# Fitting a nanobody to a DUF1249 protein

How do you grip a surface where charged lysines, exposed backbone and greasy side chains lie side by side? Covering nonpolar atoms is rewarding, but a polar group stripped of water needs a new partner. That is the problem posed by this site on a bacterial DUF1249 domain-containing protein.

Target sequence: MPHRFDISRIIALLKKNPLTSKVEILTLDEIERRGFYKLRCTLISSKYKLDIKYIKTENDFLYSYQLYANRDVARWDNEPHYPNLRNYPHHYHYKENVSASEFSGEPIEDIKKVFSLVSEIIDSI

Starting nanobody: QVQLQESGGGLVQAGGSLRLSCAASGSTIRNYKAGWYRQAPGKQREFVAISHDDIAYYAGSVKGRFTISRDNAKNTVYLQMNSLEPEDTAVYYCNVRNDDDNYWGQGTQVTVSA

Folding the sequences together gives this model.
């Protein structure tokens, strides 16, 4: 569970990143301490998009960062499917592999890591 | 209304360096994302570099050789190009933009000879 969740601060961070050409709010539903959030970042250097999802409940916080173009390219998420990976439940899907990720679950920190990794992935393809 | 004028292009031998300048007039570009694109003959325009605040990103083909920078006091964006290769031959365009506006320069020719 992140110490503080602030969707407006997250959106501002996404808009300021040089790689982002557009940020769309697809879903923003908040009731009490629960929320469902979907954002889409269109990137400037290509046809790539980064879809961002957050699900906040009383007991859980789930995130997903999905990089794609015509097909899925990479995903970072914390669905609890891979208990044997280091830093469980955080993990990373790339080139048909699942591996550990060093994400903390704090959106502001993790978004910075996502954009750094996205820039390296786009450079390689 | 912003107007952009590129300069610093020219003919250079492979391995050489050039510094492109993009002077902006009309309004300050301090709060704009600033970038460089290029178009070689017979090819589509391609991304080269972009920056905002203290963060910059580069196309893979120029990473480590090119550096984007700006001088807000001069309202000017720069592209330092080192270790130039013949494949860098193109017209280079300056771009500044924000959520509402998107401005382009007229371009400056860079030709890298073998």

All structures and binding changes here are computed predictions, with no measurement to confirm them. Numbering runs sequentially along each chain, without an antibody scheme. Mutations are always in the binder, and each mutant is built on and compared with the best design so far.

At the start, the binder's CDR2 loop gathers around target P18, while binder K33 hydrogen-bonds to the backbone of target K15, N17 and T20.

## I55→T

Problem: I55, in CDR2, rests against target P18. Does I55→T make this a better binder?

Solution: No, it is predicted to be worse, and no reliable pose emerges. Threonine, smaller and more polar, probably covers the proline ring less well.

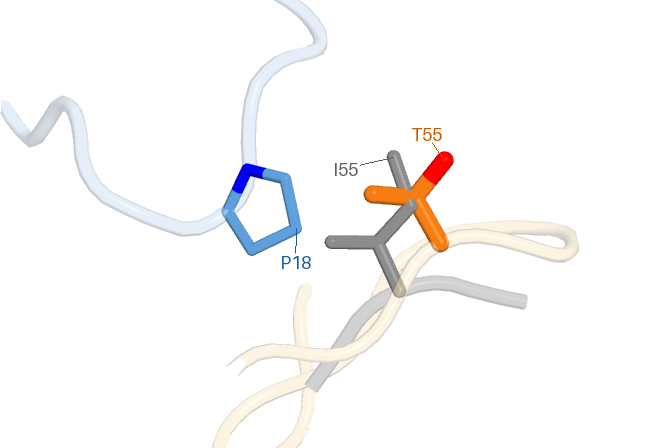
I55→T beside target P18, with the old side chain gray, the new one orange and target residues blue. Each close-up shows one of several predicted models, with close polar atoms joined by dashes; only those that persist from model to model count as bonds in the text.

## Y57→K

Problem: Y57, in CDR2, hydrogen-bonds to target N17 and lies against N17, P18, L19 and S119. Would ordering Y57→K give you a better binder?

Solution: No, a far worse one is predicted, with no dependable placement. A flexible, charged chain is likely a poor substitute for a flat ring on this partly nonpolar patch.

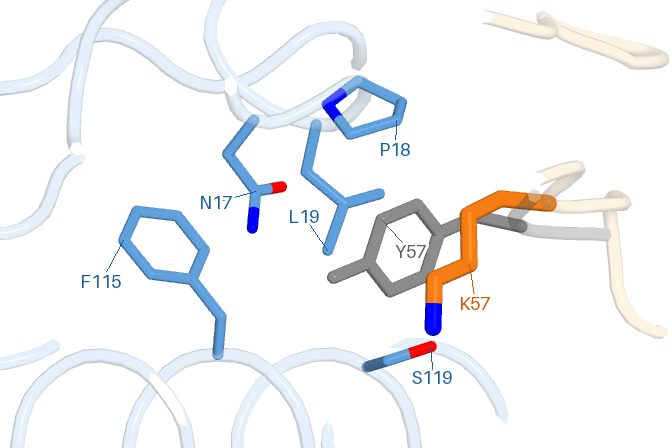
Y57→K with target N17, P18, L19, F115 and S119.

## R97→V

Problem: R97, in CDR3, only grazes target P18, T20, S21 and I44. What happens to binding in the R97→V mutant?

Solution: It is predicted to go down, and the pose is uncertain. Valine may be too short to reach the target from here.

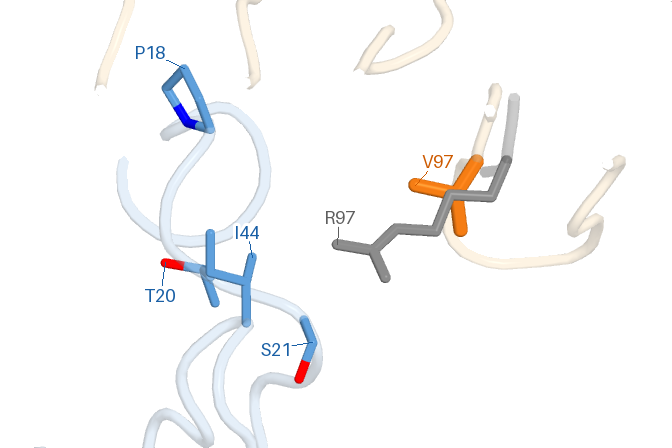
R97→V with target P18, T20, S21 and I44.

## D99→Q

Problem: D99, in CDR3, just brushes target K15. Claim: D99→Q improves on the best design so far. Agree or disagree?

Solution: Agree, it is predicted to bind better, and Q99 is kept. It leans on target K22. Although the neighbors are lysines, glutamine's extra reach seems worth more than aspartate's negative charge.

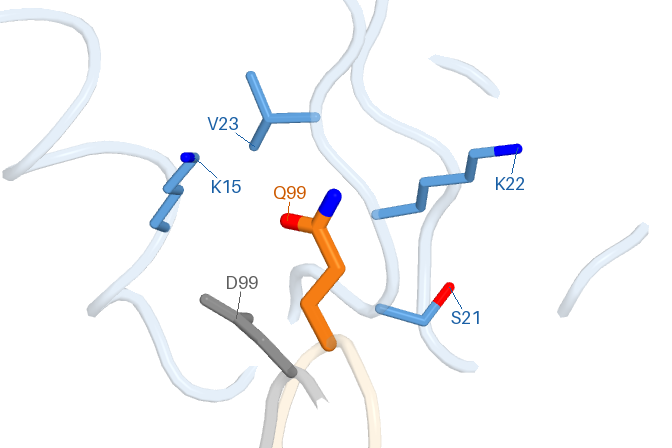
D99→Q with target K15, S21, K22 and V23.

## H52→N

Problem: H52, in CDR2, sits against target K16 and P18. How does H52→N stack up against the best design so far?

Solution: It comes out ahead in predicted binding and is carried forward. N52 still touches target P18 and hydrogen-bonds to the backbone of K16, which its compact amide seems well placed to reach. Binder Q99 also gains a hydrogen bond to the backbone of target V23.

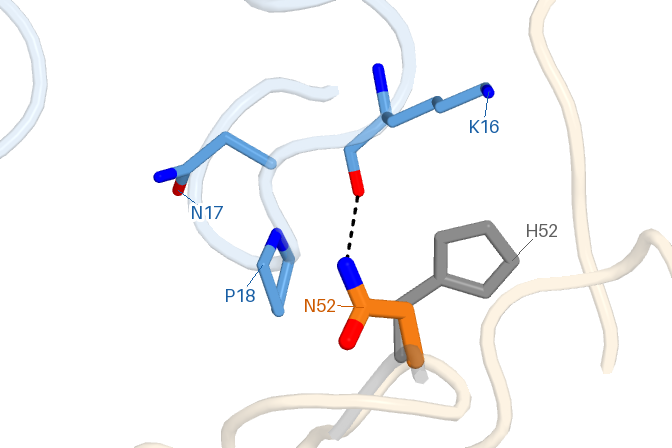
H52→N with target K16, N17 and P18.

## Y58→H

Problem: Y58, in CDR2, has only faint contact with target D123. If you introduce Y58→H, does binding go down?

Solution: No, it is predicted to hold steady, so Y58 stays. Histidine is just as marginal to the interface.

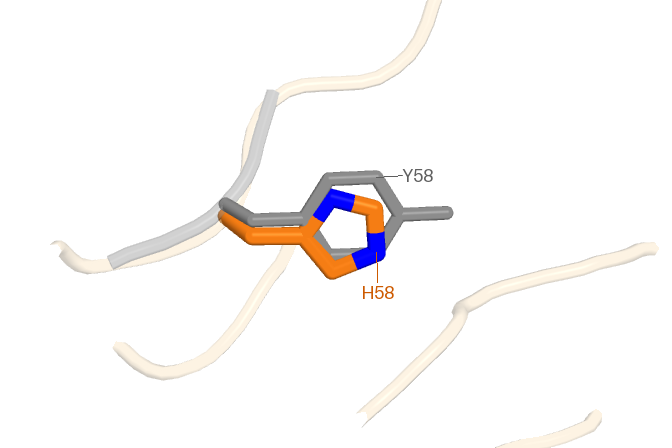
Y58→H, with no target residue close enough to draw.

## I50→Y

Problem: I50, in CDR2, contacts target P18 and I44. Does I50→Y make this a better binder?

Solution: No, it is predicted to be far worse, without a trustworthy pose. The large ring probably crowds the space between the two proteins.

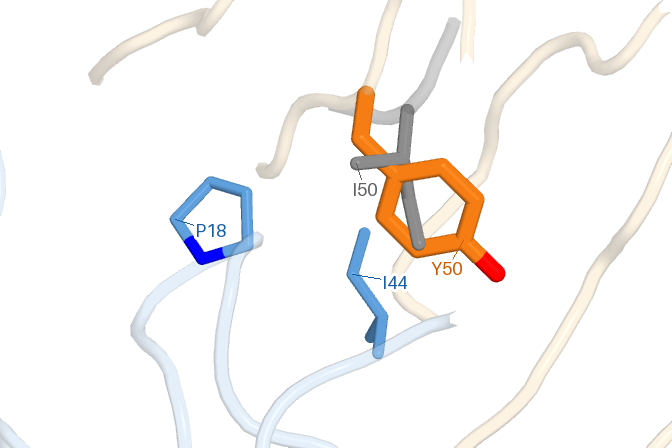
I50→Y with target P18 and I44.

## Y58→L

Problem: Y58 skims target D123. Would ordering the aliphatic Y58→L give you a better binder?

Solution: No, an equivalent one is expected, and the design is unchanged. Leucine also scarcely meets target D123, suggesting that this side chain contributes little.

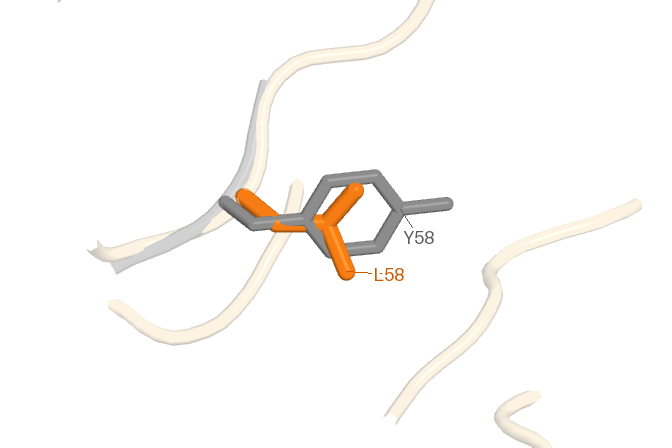
Y58→L, with no target residue within drawing range.

## I55→Y

Problem: I55 helps cover target P18. What happens to binding in the I55→Y mutant?

Solution: The prediction is that it goes down. Tyrosine still touches target P18, so the contacts do not explain the loss. With threonine also behind, isoleucine's size and nonpolar shape may simply fit better.

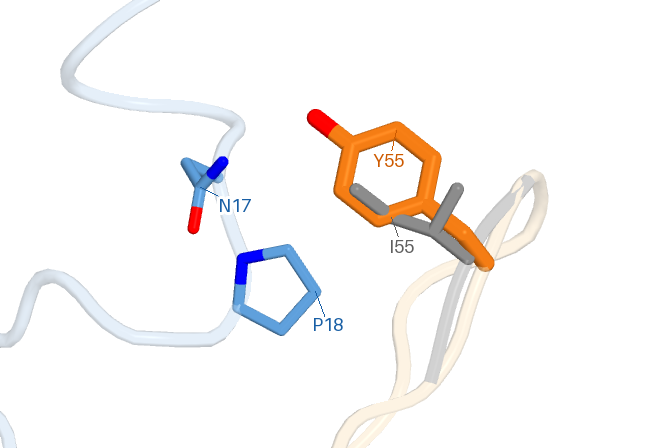
I55→Y with target N17 and P18.

## Y57→W

Problem: Y57 hydrogen-bonds to target N17 and covers P18, L19 and S119. Claim: Y57→W is a better binder. Agree or disagree?

Solution: Disagree; it is predicted to bind far worse. Tryptophan keeps target L19 and S119 but loses N17 and P18, and the backbone of binder G60 loses a hydrogen bond to target D123. The double ring is probably too bulky to sit as tyrosine does.

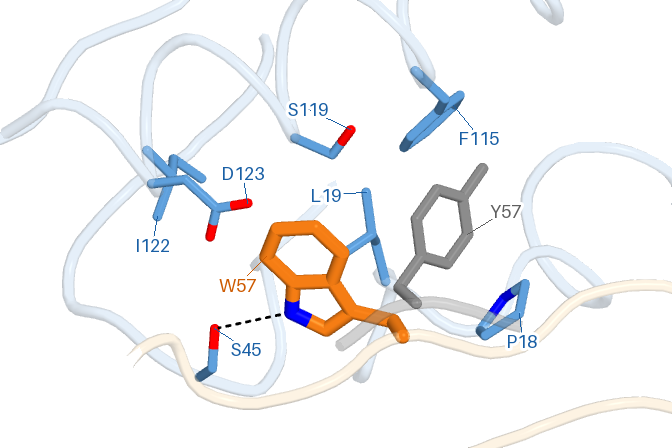
Y57→W with target residues including P18, L19, F115, S119 and D123.

## I50→F and N52→R

Problem: I50 touches target P18 and I44, while N52 touches P18 and bonds to the K16 backbone. How does I50→F with N52→R stack up?

Solution: It falls far behind in predicted binding, with no convincing pose. Both mutations add bulk near target P18, and arginine brings positive charge toward target lysines. Either could be responsible.

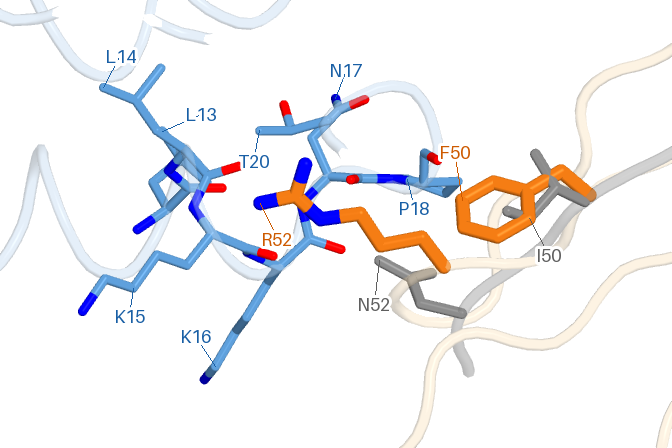
I50→F and N52→R laid onto the earlier design's pose, with target residues including K15, K16, N17 and P18.

## N52→S

Problem: N52 bonds to the backbone of target K16 and contacts P18. If you introduce N52→S, does binding go down?

Solution: Yes, it is predicted to drop. Serine preserves both interactions, but binder K33 loses contact with target K16. The hydrogen bond alone appears insufficient, and asparagine's fuller shape may help seat the loop.

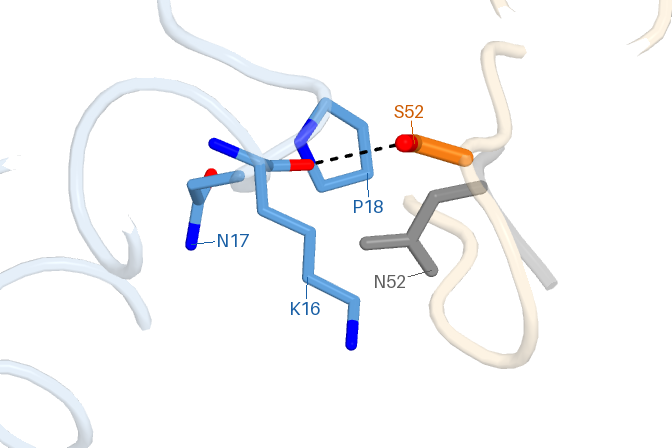
N52→S with target K16, N17 and P18.

## I55→L and Y57→R

Problem: I55 meets target P18, and Y57 spans N17, P18, L19 and S119. Does I55→L with Y57→R make this a better binder?

Solution: No, it is predicted to be far worse, and its placement is unreliable. Arginine may repeat lysine's mismatch at position 57, but the pair leaves leucine's effect unknown.

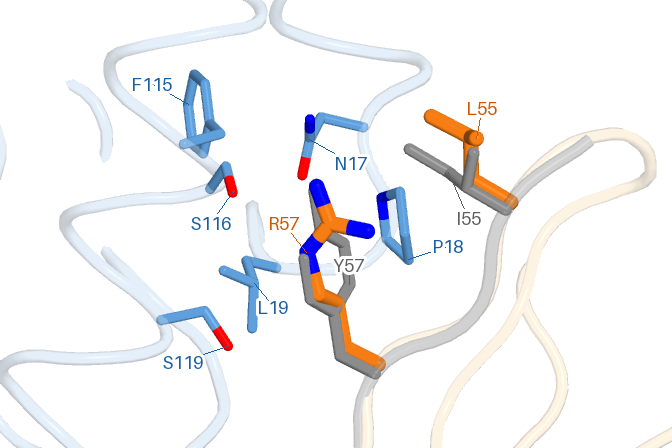
I55→L and Y57→R with target N17, P18, L19, F115, S116 and S119.

## N52→V

Problem: N52 lies on target P18 with a hydrogen bond to the K16 backbone. Would ordering N52→V give you a better binder?

Solution: No, a far worse one is expected, and no pose can be trusted. Valine's side chain cannot hydrogen-bond, and its branch near the backbone may also fit badly.

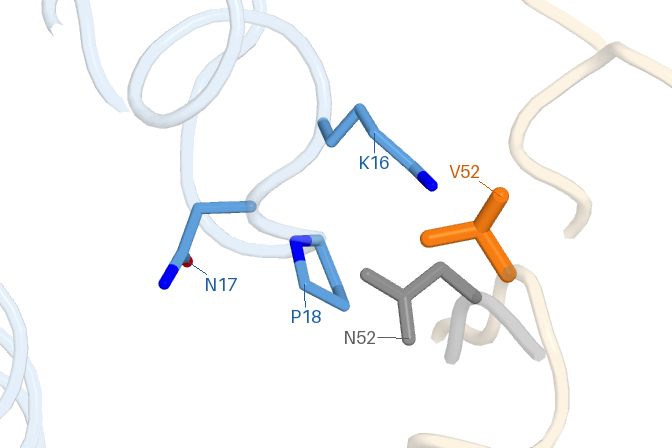
N52→V with target K16, N17 and P18.

## N52→A

Problem: N52 contacts target P18 and the backbone of K16. What happens to binding in the N52→A mutant?

Solution: It is computed to go down. Alanine touches target P18 but gives up the hydrogen bond. The loss is milder than with valine, perhaps because a methyl group is easier to accommodate.

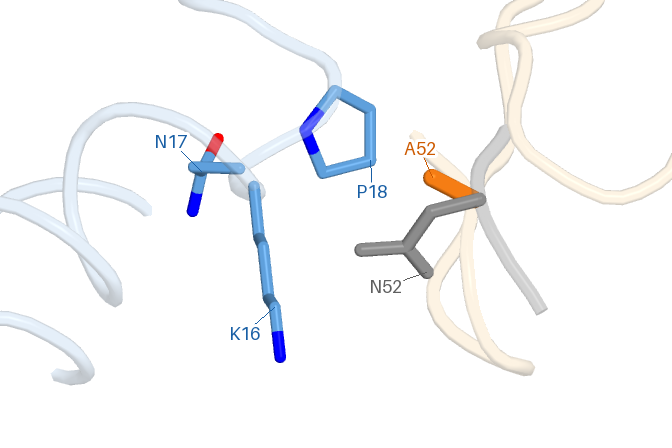
N52→A with target K16, N17 and P18.

## Y57→P

Problem: Y57 lies across target P18, L19 and S119 and bonds to N17. Claim: Y57→P binds better. Agree or disagree?

Solution: Disagree; predicted binding is far worse, with the pose in doubt. Proline removes the broad aromatic face and may distort the binder's backbone.

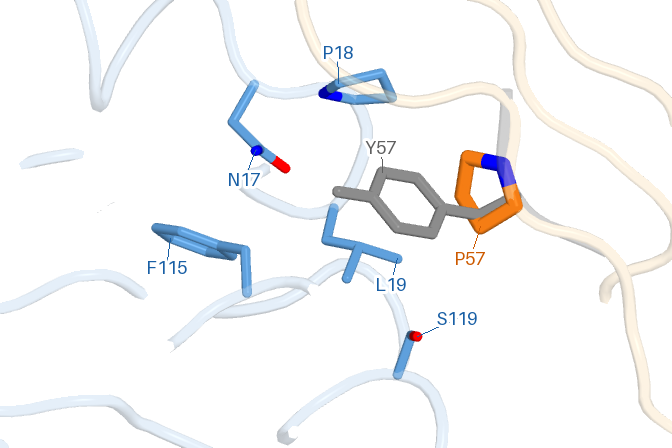
Y57→P laid onto the earlier design's pose, with target N17, P18, L19, F115 and S119.

## I50→A

Problem: I50 rests on target P18 and I44. How does I50→A stack up against the best design so far?

Solution: It is ahead in predicted binding, and A50 is adopted. Alanine keeps target P18 and releases I44. In the binder's framework, Y37 now meets target I44 and I125, and R45 forms a backbone-to-backbone hydrogen bond with target I125, while G60 loses its bond to target D123. Less bulk probably lets the surfaces settle together, consistent with tyrosine crowding this spot.

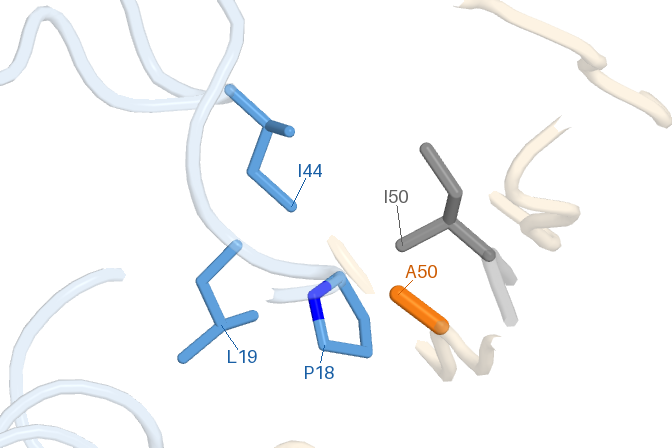
I50→A with target P18, L19 and I44.

## Y57→F and A59→K

Problem: Y57 now bonds to target N17 and touches P18, L19, F115, S116 and S119. A59, also in CDR2, grazes target S119. If you introduce Y57→F with A59→K, does binding go down?

Solution: No, it is predicted to go up, and both are kept. F57 covers target P18, L19, F115 and S119 without the N17 bond, while K59 only brushes target D123. Binder G60 regains its bond to target D123, and the new contacts of binder Y37 and R45 disappear. A single ring may be what matters at 57, and lysine may be drawn toward the aspartate, but neither mutation can be credited alone.

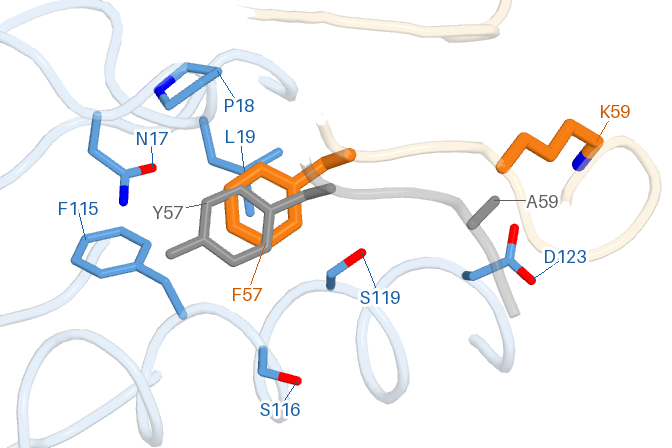
Y57→F and A59→K with target residues including P18, L19, F115, S119 and D123.

## R97→Y

Problem: R97 now lies against target S21 and I44. Does R97→Y make this a better binder?

Solution: Yes, in the prediction it does, and Y97 is retained. It contacts target I44 and hydrogen-bonds to the backbone of P18. Tyrosine seems to offer the reach valine lacked, with both a nonpolar ring and a polar tip.

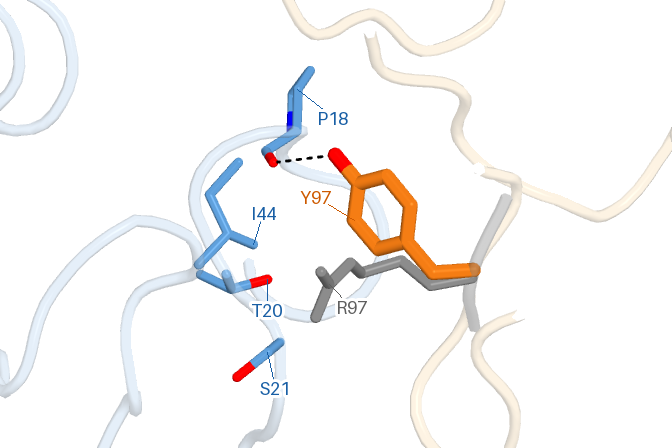
R97→Y with target P18, T20, S21 and I44.

## What this target wants

The best design overall carries I50→A, H52→N, Y57→F, A59→K, R97→Y and D99→Q. It is predicted to bind far better than the start, with a confidently modelled interface.

Final nanobody: QVQLQESGGGLVQAGGSLRLSCAASGSTIRNYKAGWYRQAPGKQREFVAASNDDIAFYKGSVKGRFTISRDNAKNTVYLQMNSLEPEDTAVYYCNVYNQDDNYWGQGTQVTVSA

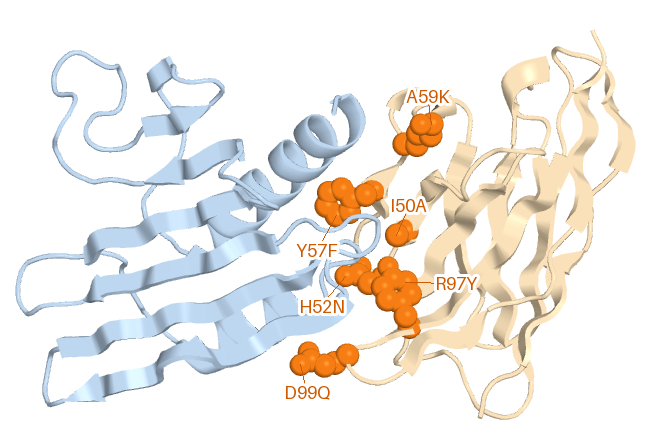
The whole final complex, target pale blue and binder pale orange, with side chains that differ from the start as orange spheres.

The predictions favor a closely fitted nonpolar collar around target P18: small alanine at binder position 50, isoleucine at 55, and a single aromatic ring at 57 that extends over target L19, F115 and S119. Phenylalanine serves there, though it was tested only alongside K59.

They also favor hydrogen bonds to the target's backbone, from asparagine at binder position 52, tyrosine at 97 and glutamine at 99. Binder K33 adds such bonds and binder F47 joins Y97 on target I44, although K33 and F47 were never varied. Position 58 appears tolerant.

The predictions argue against a bulky ring at 50, threonine or tyrosine at 55, and valine at 97. At 52, histidine, serine, alanine and especially valine trail asparagine. At 57, avoid positive charge, proline and tryptophan.